# Designing a nanobody against a RelE/ParE family toxin

The target is a type II toxin-antitoxin system RelE/ParE family toxin from a Candidatus Woesearchaeota archaeon.

Target sequence: MYAVFRTEKFDKELIKQFSKEEQRRVENFEKKQLAENPHVGDPLGHMFFREKKVGGKRVYFLIYDDVRAVLMVAVSDKKAQQETIDEIKGRLEDYHEIVKESIKQHGEYGHP

Starting nanobody, numbered sequentially along the chain: QVQLQESGGGLVQAGGSLRLSCAASGSIAGIEYLGWYRQAPGKQRELVAVIVFSRIKYADSVKGRFTISRDNAKNTVYLQMDSLRPEDTAVYYCNARPLLAGRGDYWGQGTQVTVSS

All structures and binding effects described here are inferred by computation rather than observed.

## Trial 1: L100V + G102F

The binder's Leu100 and Gly102, both in CDR3, have no assignable contacts, since the starting design cannot be placed reliably on the target. As a result of L100V + G102F, predicted affinity decreases. The variant's placement is also uncertain, so contacts cannot explain the drop.

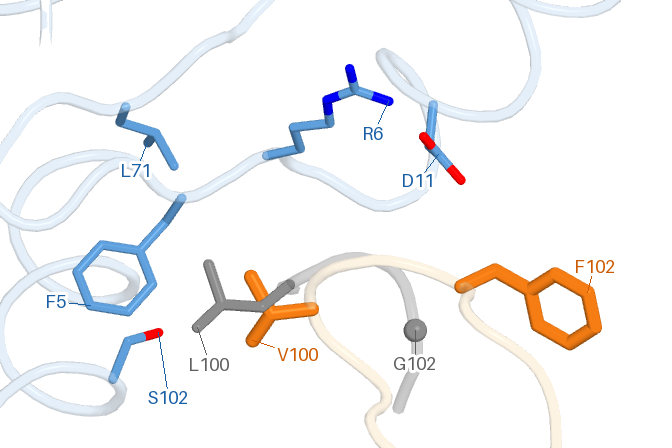
L100V + G102F with target Phe5, Arg6, Asp11, Leu71 and Ser102, showing old side chains in gray, new ones in orange and target residues in blue. Each close-up shows one of several predicted models, with close polar atoms joined by dashes; the description keeps to bonds found in a majority of the models.

## Trial 2: A101E + R103S

The binder's Ala101 and Arg103, also in CDR3, likewise lack known partners. The complex bearing A101E + R103S is predicted to be looser than the starting one. No dependable pose emerges, though the added negative charge may suit this largely acidic site poorly.

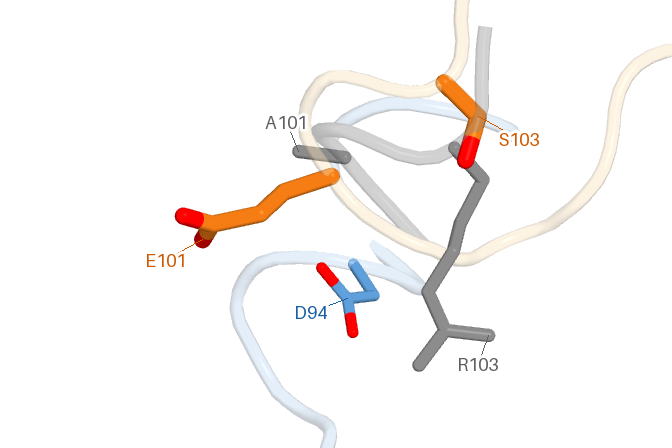
A101E + R103S with target Asp94, the old binder overlaid on the new pose.

## Trial 3: A29L + G30V

The binder's Ala29 and Gly30 are small CDR1 residues with no established contacts. The variant's predicted binding is stronger than the starting design's, making it the best design so far. Leu29 now rests against target Glu101, and Val30 against Glu101 and Ser102. Together, the larger nonpolar side chains probably give CDR1 a surface to lay against this helix.

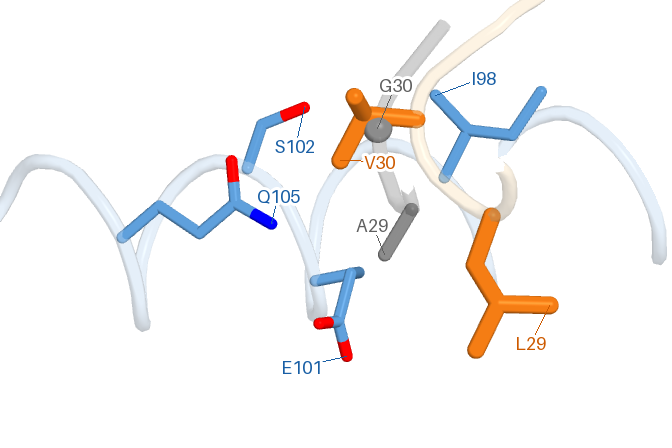
A29L + G30V with target Ile98, Glu101, Ser102 and Gln105.

## Trial 4: F53Y

The binder's Phe53, in CDR2, lies against target Arg91, Asp94, Tyr95 and Ile98. With F53Y installed, the nanobody is expected to be an inferior binder. Its pose becomes uncertain, perhaps because the added hydroxyl is hard to accommodate in this patch.

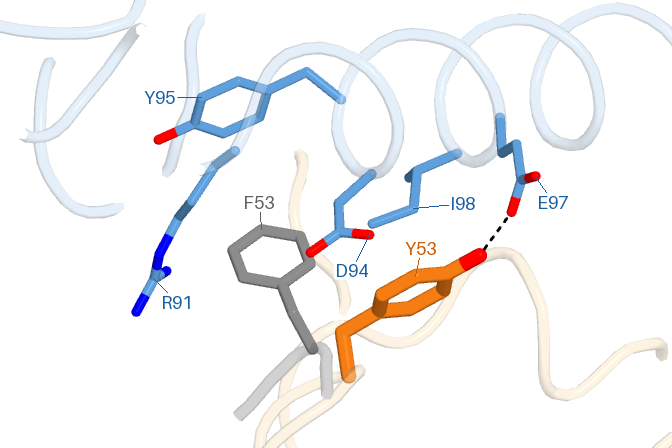
F53Y with target Arg91, Asp94, Tyr95 and Ile98.

## Trial 5: V52D + F53I + R103W

In the binder, Val52 has no stable partner, Phe53 covers the patch around target Tyr95, and Arg103 contacts and hydrogen-bonds to target His106. With all three changed, the modelled association deteriorates sharply. The variant has no reliable placement, and the loss cannot be pinned on one change.

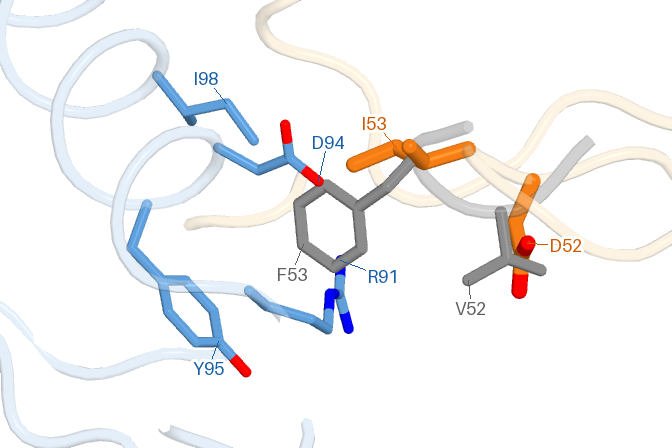
V52D + F53I with target Arg91, Asp94, Tyr95 and Ile98.

## Trial 6: F53I

This trial changes only the binder's Phe53, which meets target Arg91, Asp94, Tyr95 and Ile98. In the predictions, F53I greatly underperforms the best design so far. The pose is again unresolved, suggesting that this version of the binder depends on the ring's broad contact.

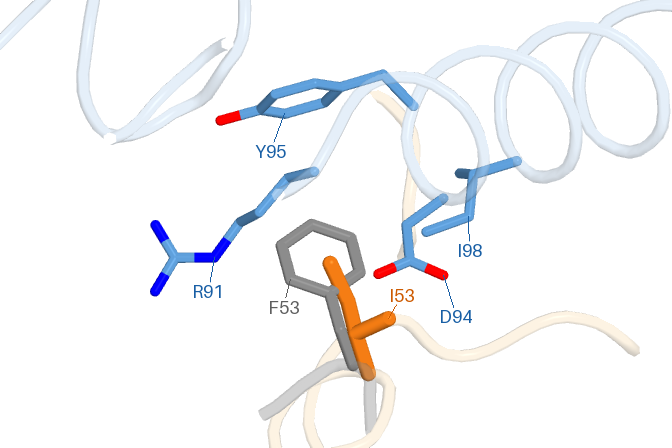
F53I with target Arg91, Asp94, Tyr95 and Ile98, the variant overlaid on the earlier pose.

## Trial 7: L29M + L99Y

The binder's Leu29 touches target Glu101. Its Leu99, in CDR3, nestles against target Thr7, Tyr95 and Ile98 and forms a backbone hydrogen bond with Glu8. As a result of L29M + L99Y, predicted affinity falls steeply. No trustworthy pose remains. Tyrosine may be too bulky for the leucine's niche, although the methionine could also contribute.

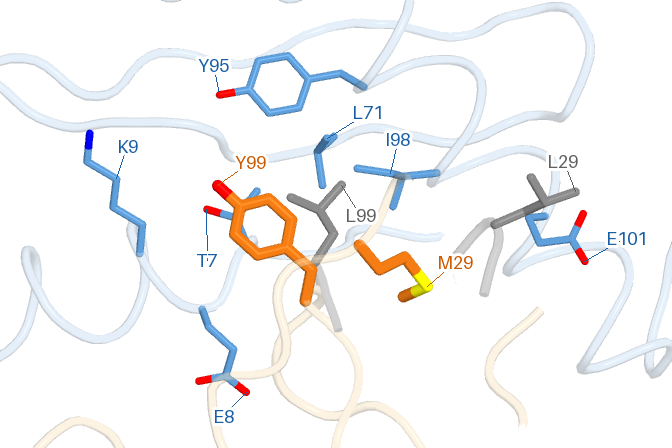
L29M + L99Y with target Thr7, Glu8, Tyr95, Ile98 and Glu101.

## Trial 8: F53I + K57N + R103W

The binder's Phe53 covers the patch around target Tyr95, its Lys57 in CDR2 has no lasting contact, and its Arg103 hydrogen-bonds to target His106. The complex bearing these changes is predicted to be tighter, and this becomes the best design so far.

Ile53 keeps contact with target Arg91, Asp94 and Ile98, Asn57 stays uninvolved, and Trp103 lies against target Ser102 and Tyr109. The binder also gains a backbone hydrogen bond from Gln1 to target Glu108, while its Val2 packing and Ser27 hydrogen bond engage target Tyr109. This new grip may offset the loss of the phenylalanine. No single change can take credit, and the result differs from trial 5 only through positions 52 and 57.

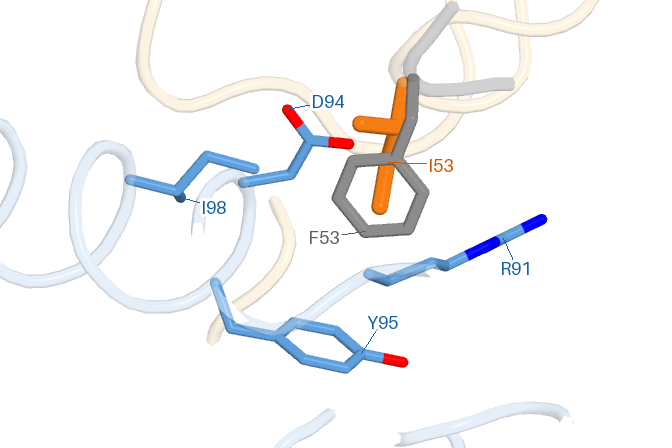
F53I with target Arg91, Asp94, Tyr95 and Ile98.

## Trial 9: V52D

The binder's Val52 now just grazes target Arg91. The V52D variant's predicted binding is much weaker than that of the best design so far. Asp52 finds no consistent partner, and the binder's Gln1, Val2 and Ser27 lose their links to target Glu108 and Tyr109. A charge here may unsettle CDR2 and shift the whole binder.

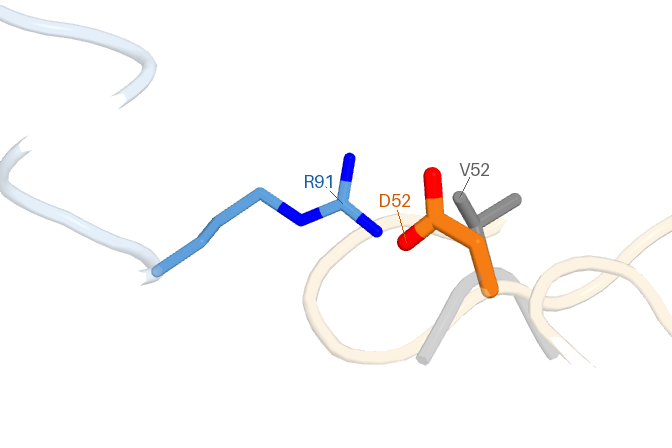
V52D with target Arg91.

## Trial 10: I31L + V52F + W103R

The binder's Ile31, in CDR1, and Trp103 both press on target Tyr109, with Trp103 also touching target Ser102. Binder Val52 brushes target Arg91. With these changes installed, the nanobody is expected to be a far inferior binder. Phe52 does settle against target Arg91, but Leu31 only skims target Ile98 and Arg103 has no stable contact. The links from binder Gln1, Val2 and Ser27 also vanish, so losing the cluster around target Tyr109 probably outweighs the gain.

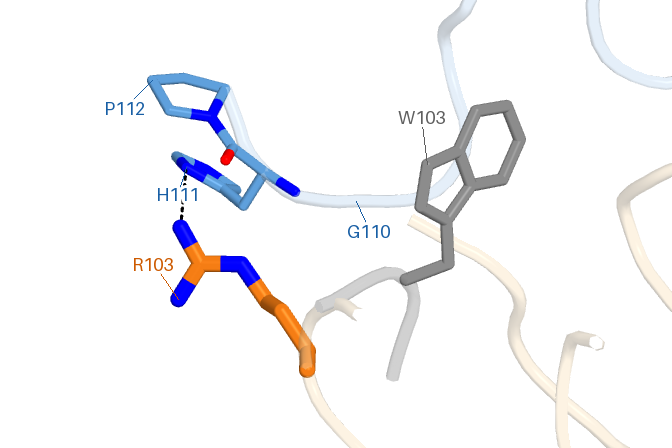
W103R with target Gly110, His111 and Pro112, the old binder overlaid on the new pose.

## Trial 11: S27P + V30D + E32L

In CDR1, Ser27 touches target Gln105 and makes a backbone hydrogen bond to target Tyr109, Val30 meets target Glu101, Ser102 and Tyr109, and Glu32 grazes target Arg91. With all three changed, the modelled association worsens greatly. The pose becomes uncertain. Proline may distort the loop, and aspartate may be repelled by target Glu101.

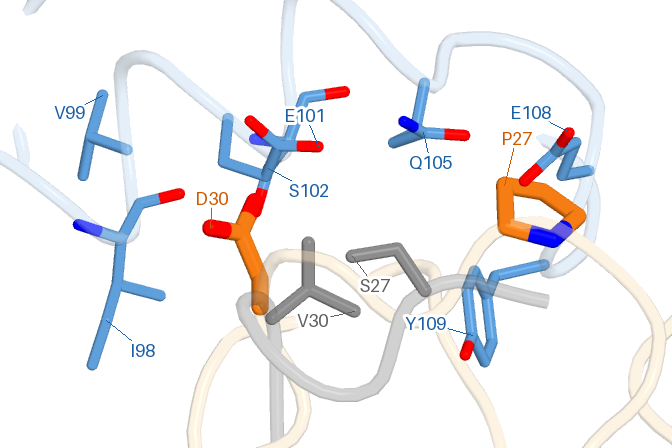
S27P + V30D with target Glu101, Ser102, Gln105 and Tyr109.

## Trial 12: P98A

The binder's Pro98, in CDR3, sits against target Tyr109. P98A is computed to underperform the best design so far. Ala98 makes only marginal contact with target Glu8, and binder Gln1, Val2 and Ser27 lose their links to target Glu108 and Tyr109. Proline probably supplies both a packing surface and loop rigidity.

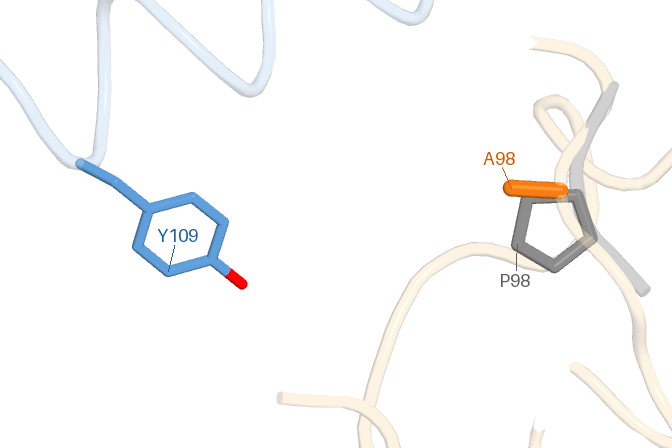
P98A with target Tyr109.

## Trial 13: I28K + I31R + G102R

The binder's Ile28 lightly touches target Tyr109, Ile31 lies against it, and Gly102 brushes target Glu8, Tyr109 and His111. As a result of these changes, predicted affinity drops sharply. The variant cannot be placed reliably. Despite the acidic surroundings, long charged side chains probably fit poorly around the tyrosine ring.

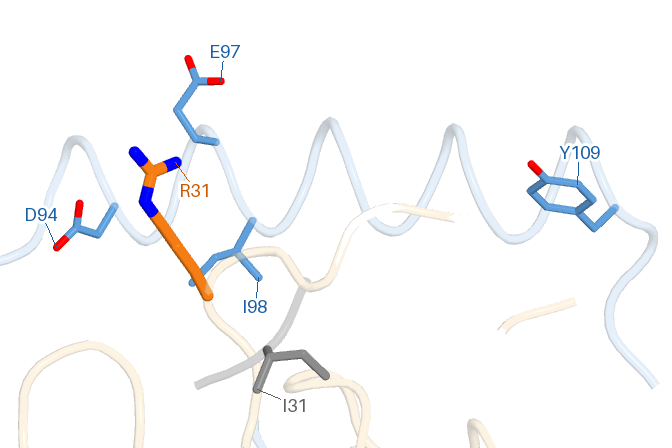
I31R with target Asp94, Glu97, Ile98 and Tyr109.

## Trial 14: Y106R

The binder's Tyr106, in CDR3, rests on target Tyr109 and hydrogen-bonds to its backbone. The complex bearing Y106R is predicted to be tighter, making this the best design so far. Arg106 preserves both interactions. Binder Ser27 gains packing and a hydrogen bond with target Glu101, while binder Gln1 loses its bond to target Glu108. The positive charge may complement this acidic end of the helix, although no salt bridge appears.

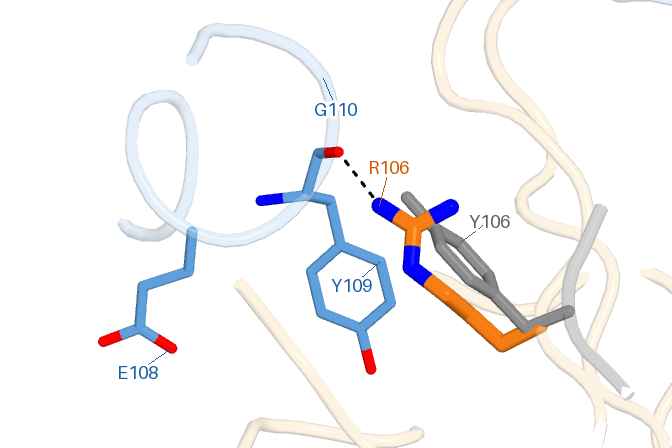
Y106R with target Glu108, Tyr109 and Gly110.

## Trial 15: V52D + P98A

The binder's Val52 skims target Arg91, and its Pro98 contacts target Tyr109. This variant's predicted binding is far weaker than that of the best design so far. Asp52 forms a salt bridge with target Arg91, but Ala98 has no steady partner and binder Val30 leaves target Gln105. The ion pair apparently cannot make up for the lost packing.

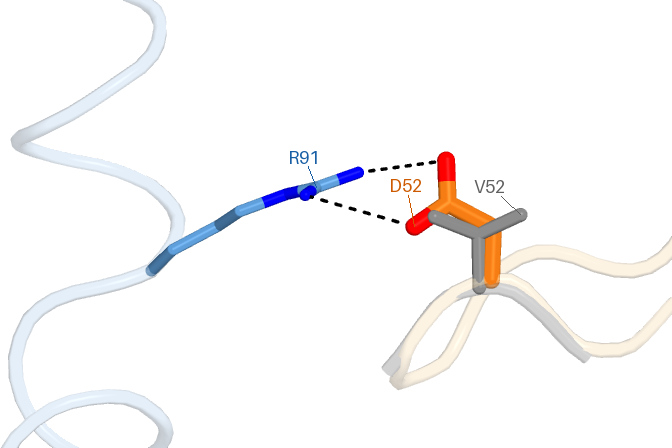
V52D with target Arg91.

## Trial 16: V52D

The binder's Val52, at the fringe of target Arg91, is now changed alone in the design carrying Arg106. With V52D installed, the nanobody is expected to be a much poorer binder. No reliable pose survives, which suggests that valine matters more for the shape of CDR2 than for direct contact.

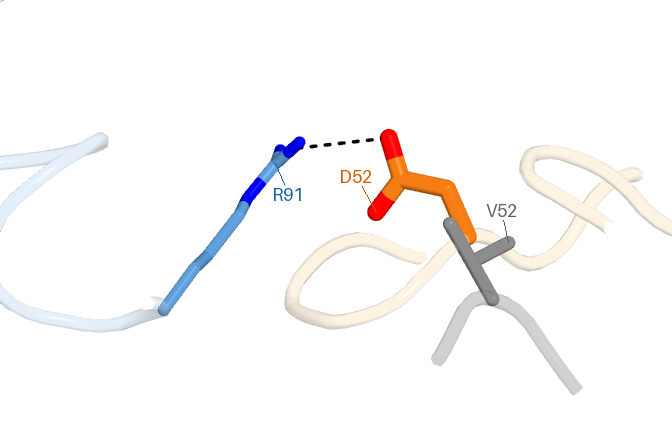
V52D with target Arg91.

## Trial 17: I31F + V52D

The binder's Ile31 leans on target Tyr109, and its Val52 grazes target Arg91. With I31F + V52D, the modelled association deteriorates. Phe31 only brushes target Ile98, Asp52 hardly reaches target Arg91, and binder Gly102 loses its backbone hydrogen bond to target Glu8. The contacts do not explain why the loss is milder than with V52D alone.

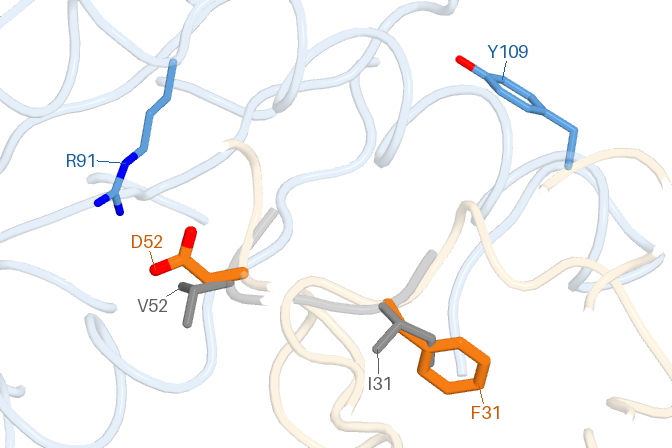
I31F + V52D with target Arg91 and Tyr109.

## Trial 18: P98A

The binder's Pro98, still against target Tyr109, is changed alone in the design carrying Arg106. In the predictions, P98A falls far short of the best design so far. Ala98 merely grazes target Glu8, and binder Ser27, Val30 and Ile53 lose packing with target Glu101, Gln105 and Arg91, respectively. Such scattered losses suggest that the proline helps seat the whole binder.

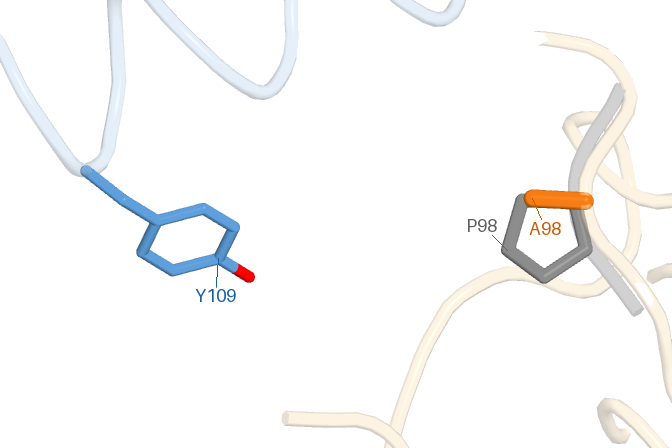
P98A with target Tyr109.

## The final design and what the target wants

The best design overall comes from trial 14 and carries A29L + G30V + F53I + K57N + R103W + Y106R. Its modelled interface is confident, and its predicted binding is far better than at the start.

Final sequence: QVQLQESGGGLVQAGGSLRLSCAASGSILVIEYLGWYRQAPGKQRELVAVIVISRINYADSVKGRFTISRDNAKNTVYLQMDSLRPEDTAVYYCNARPLLAGWGDRWGQGTQVTVSS

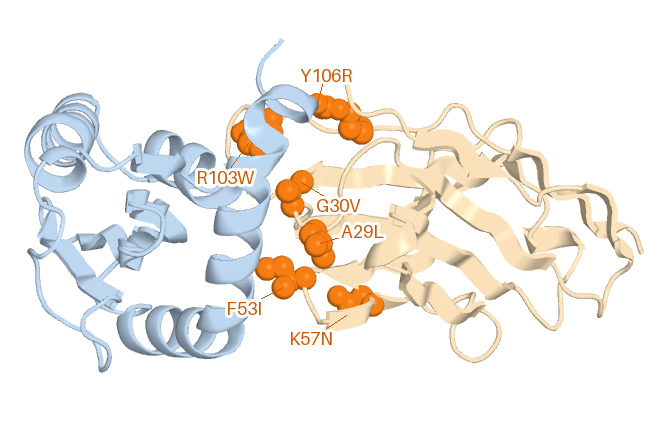
The final complex, with the target in pale blue, the binder in pale orange and side chains that differ from the start as orange spheres.

The predictions favor surrounding target Tyr109 with largely nonpolar binder side chains: Val2, Val30, Ile31, Pro98 and Trp103. They also favor Arg106, which combines packing with a hydrogen bond to that tyrosine's backbone. Along the same target helix, binder Leu29, Val30 and the small polar Ser27 meet Glu101, while Ile53 covers Arg91, Asp94 and Ile98. Isoleucine at 53 is favored only alongside K57N + R103W.

CDR3 also reaches the target's N-terminal strand and neighboring residues. Binder Leu99 and Leu100 provide aliphatic packing, while the backbones of Leu99, Ala101 and Gly102 hydrogen-bond to target Glu8 and Arg6. These positions change only in combinations, so their individual requirements are less certain.

The predictions disfavor aspartate at binder position 52, even when it can pair with target Arg91, as well as alanine at 98 and, in the design tested, tyrosine at 53. They also argue against crowding target Tyr109 with several new charges. Overall, they favor close nonpolar packing and backbone hydrogen bonds, with added positive charge where it preserves both.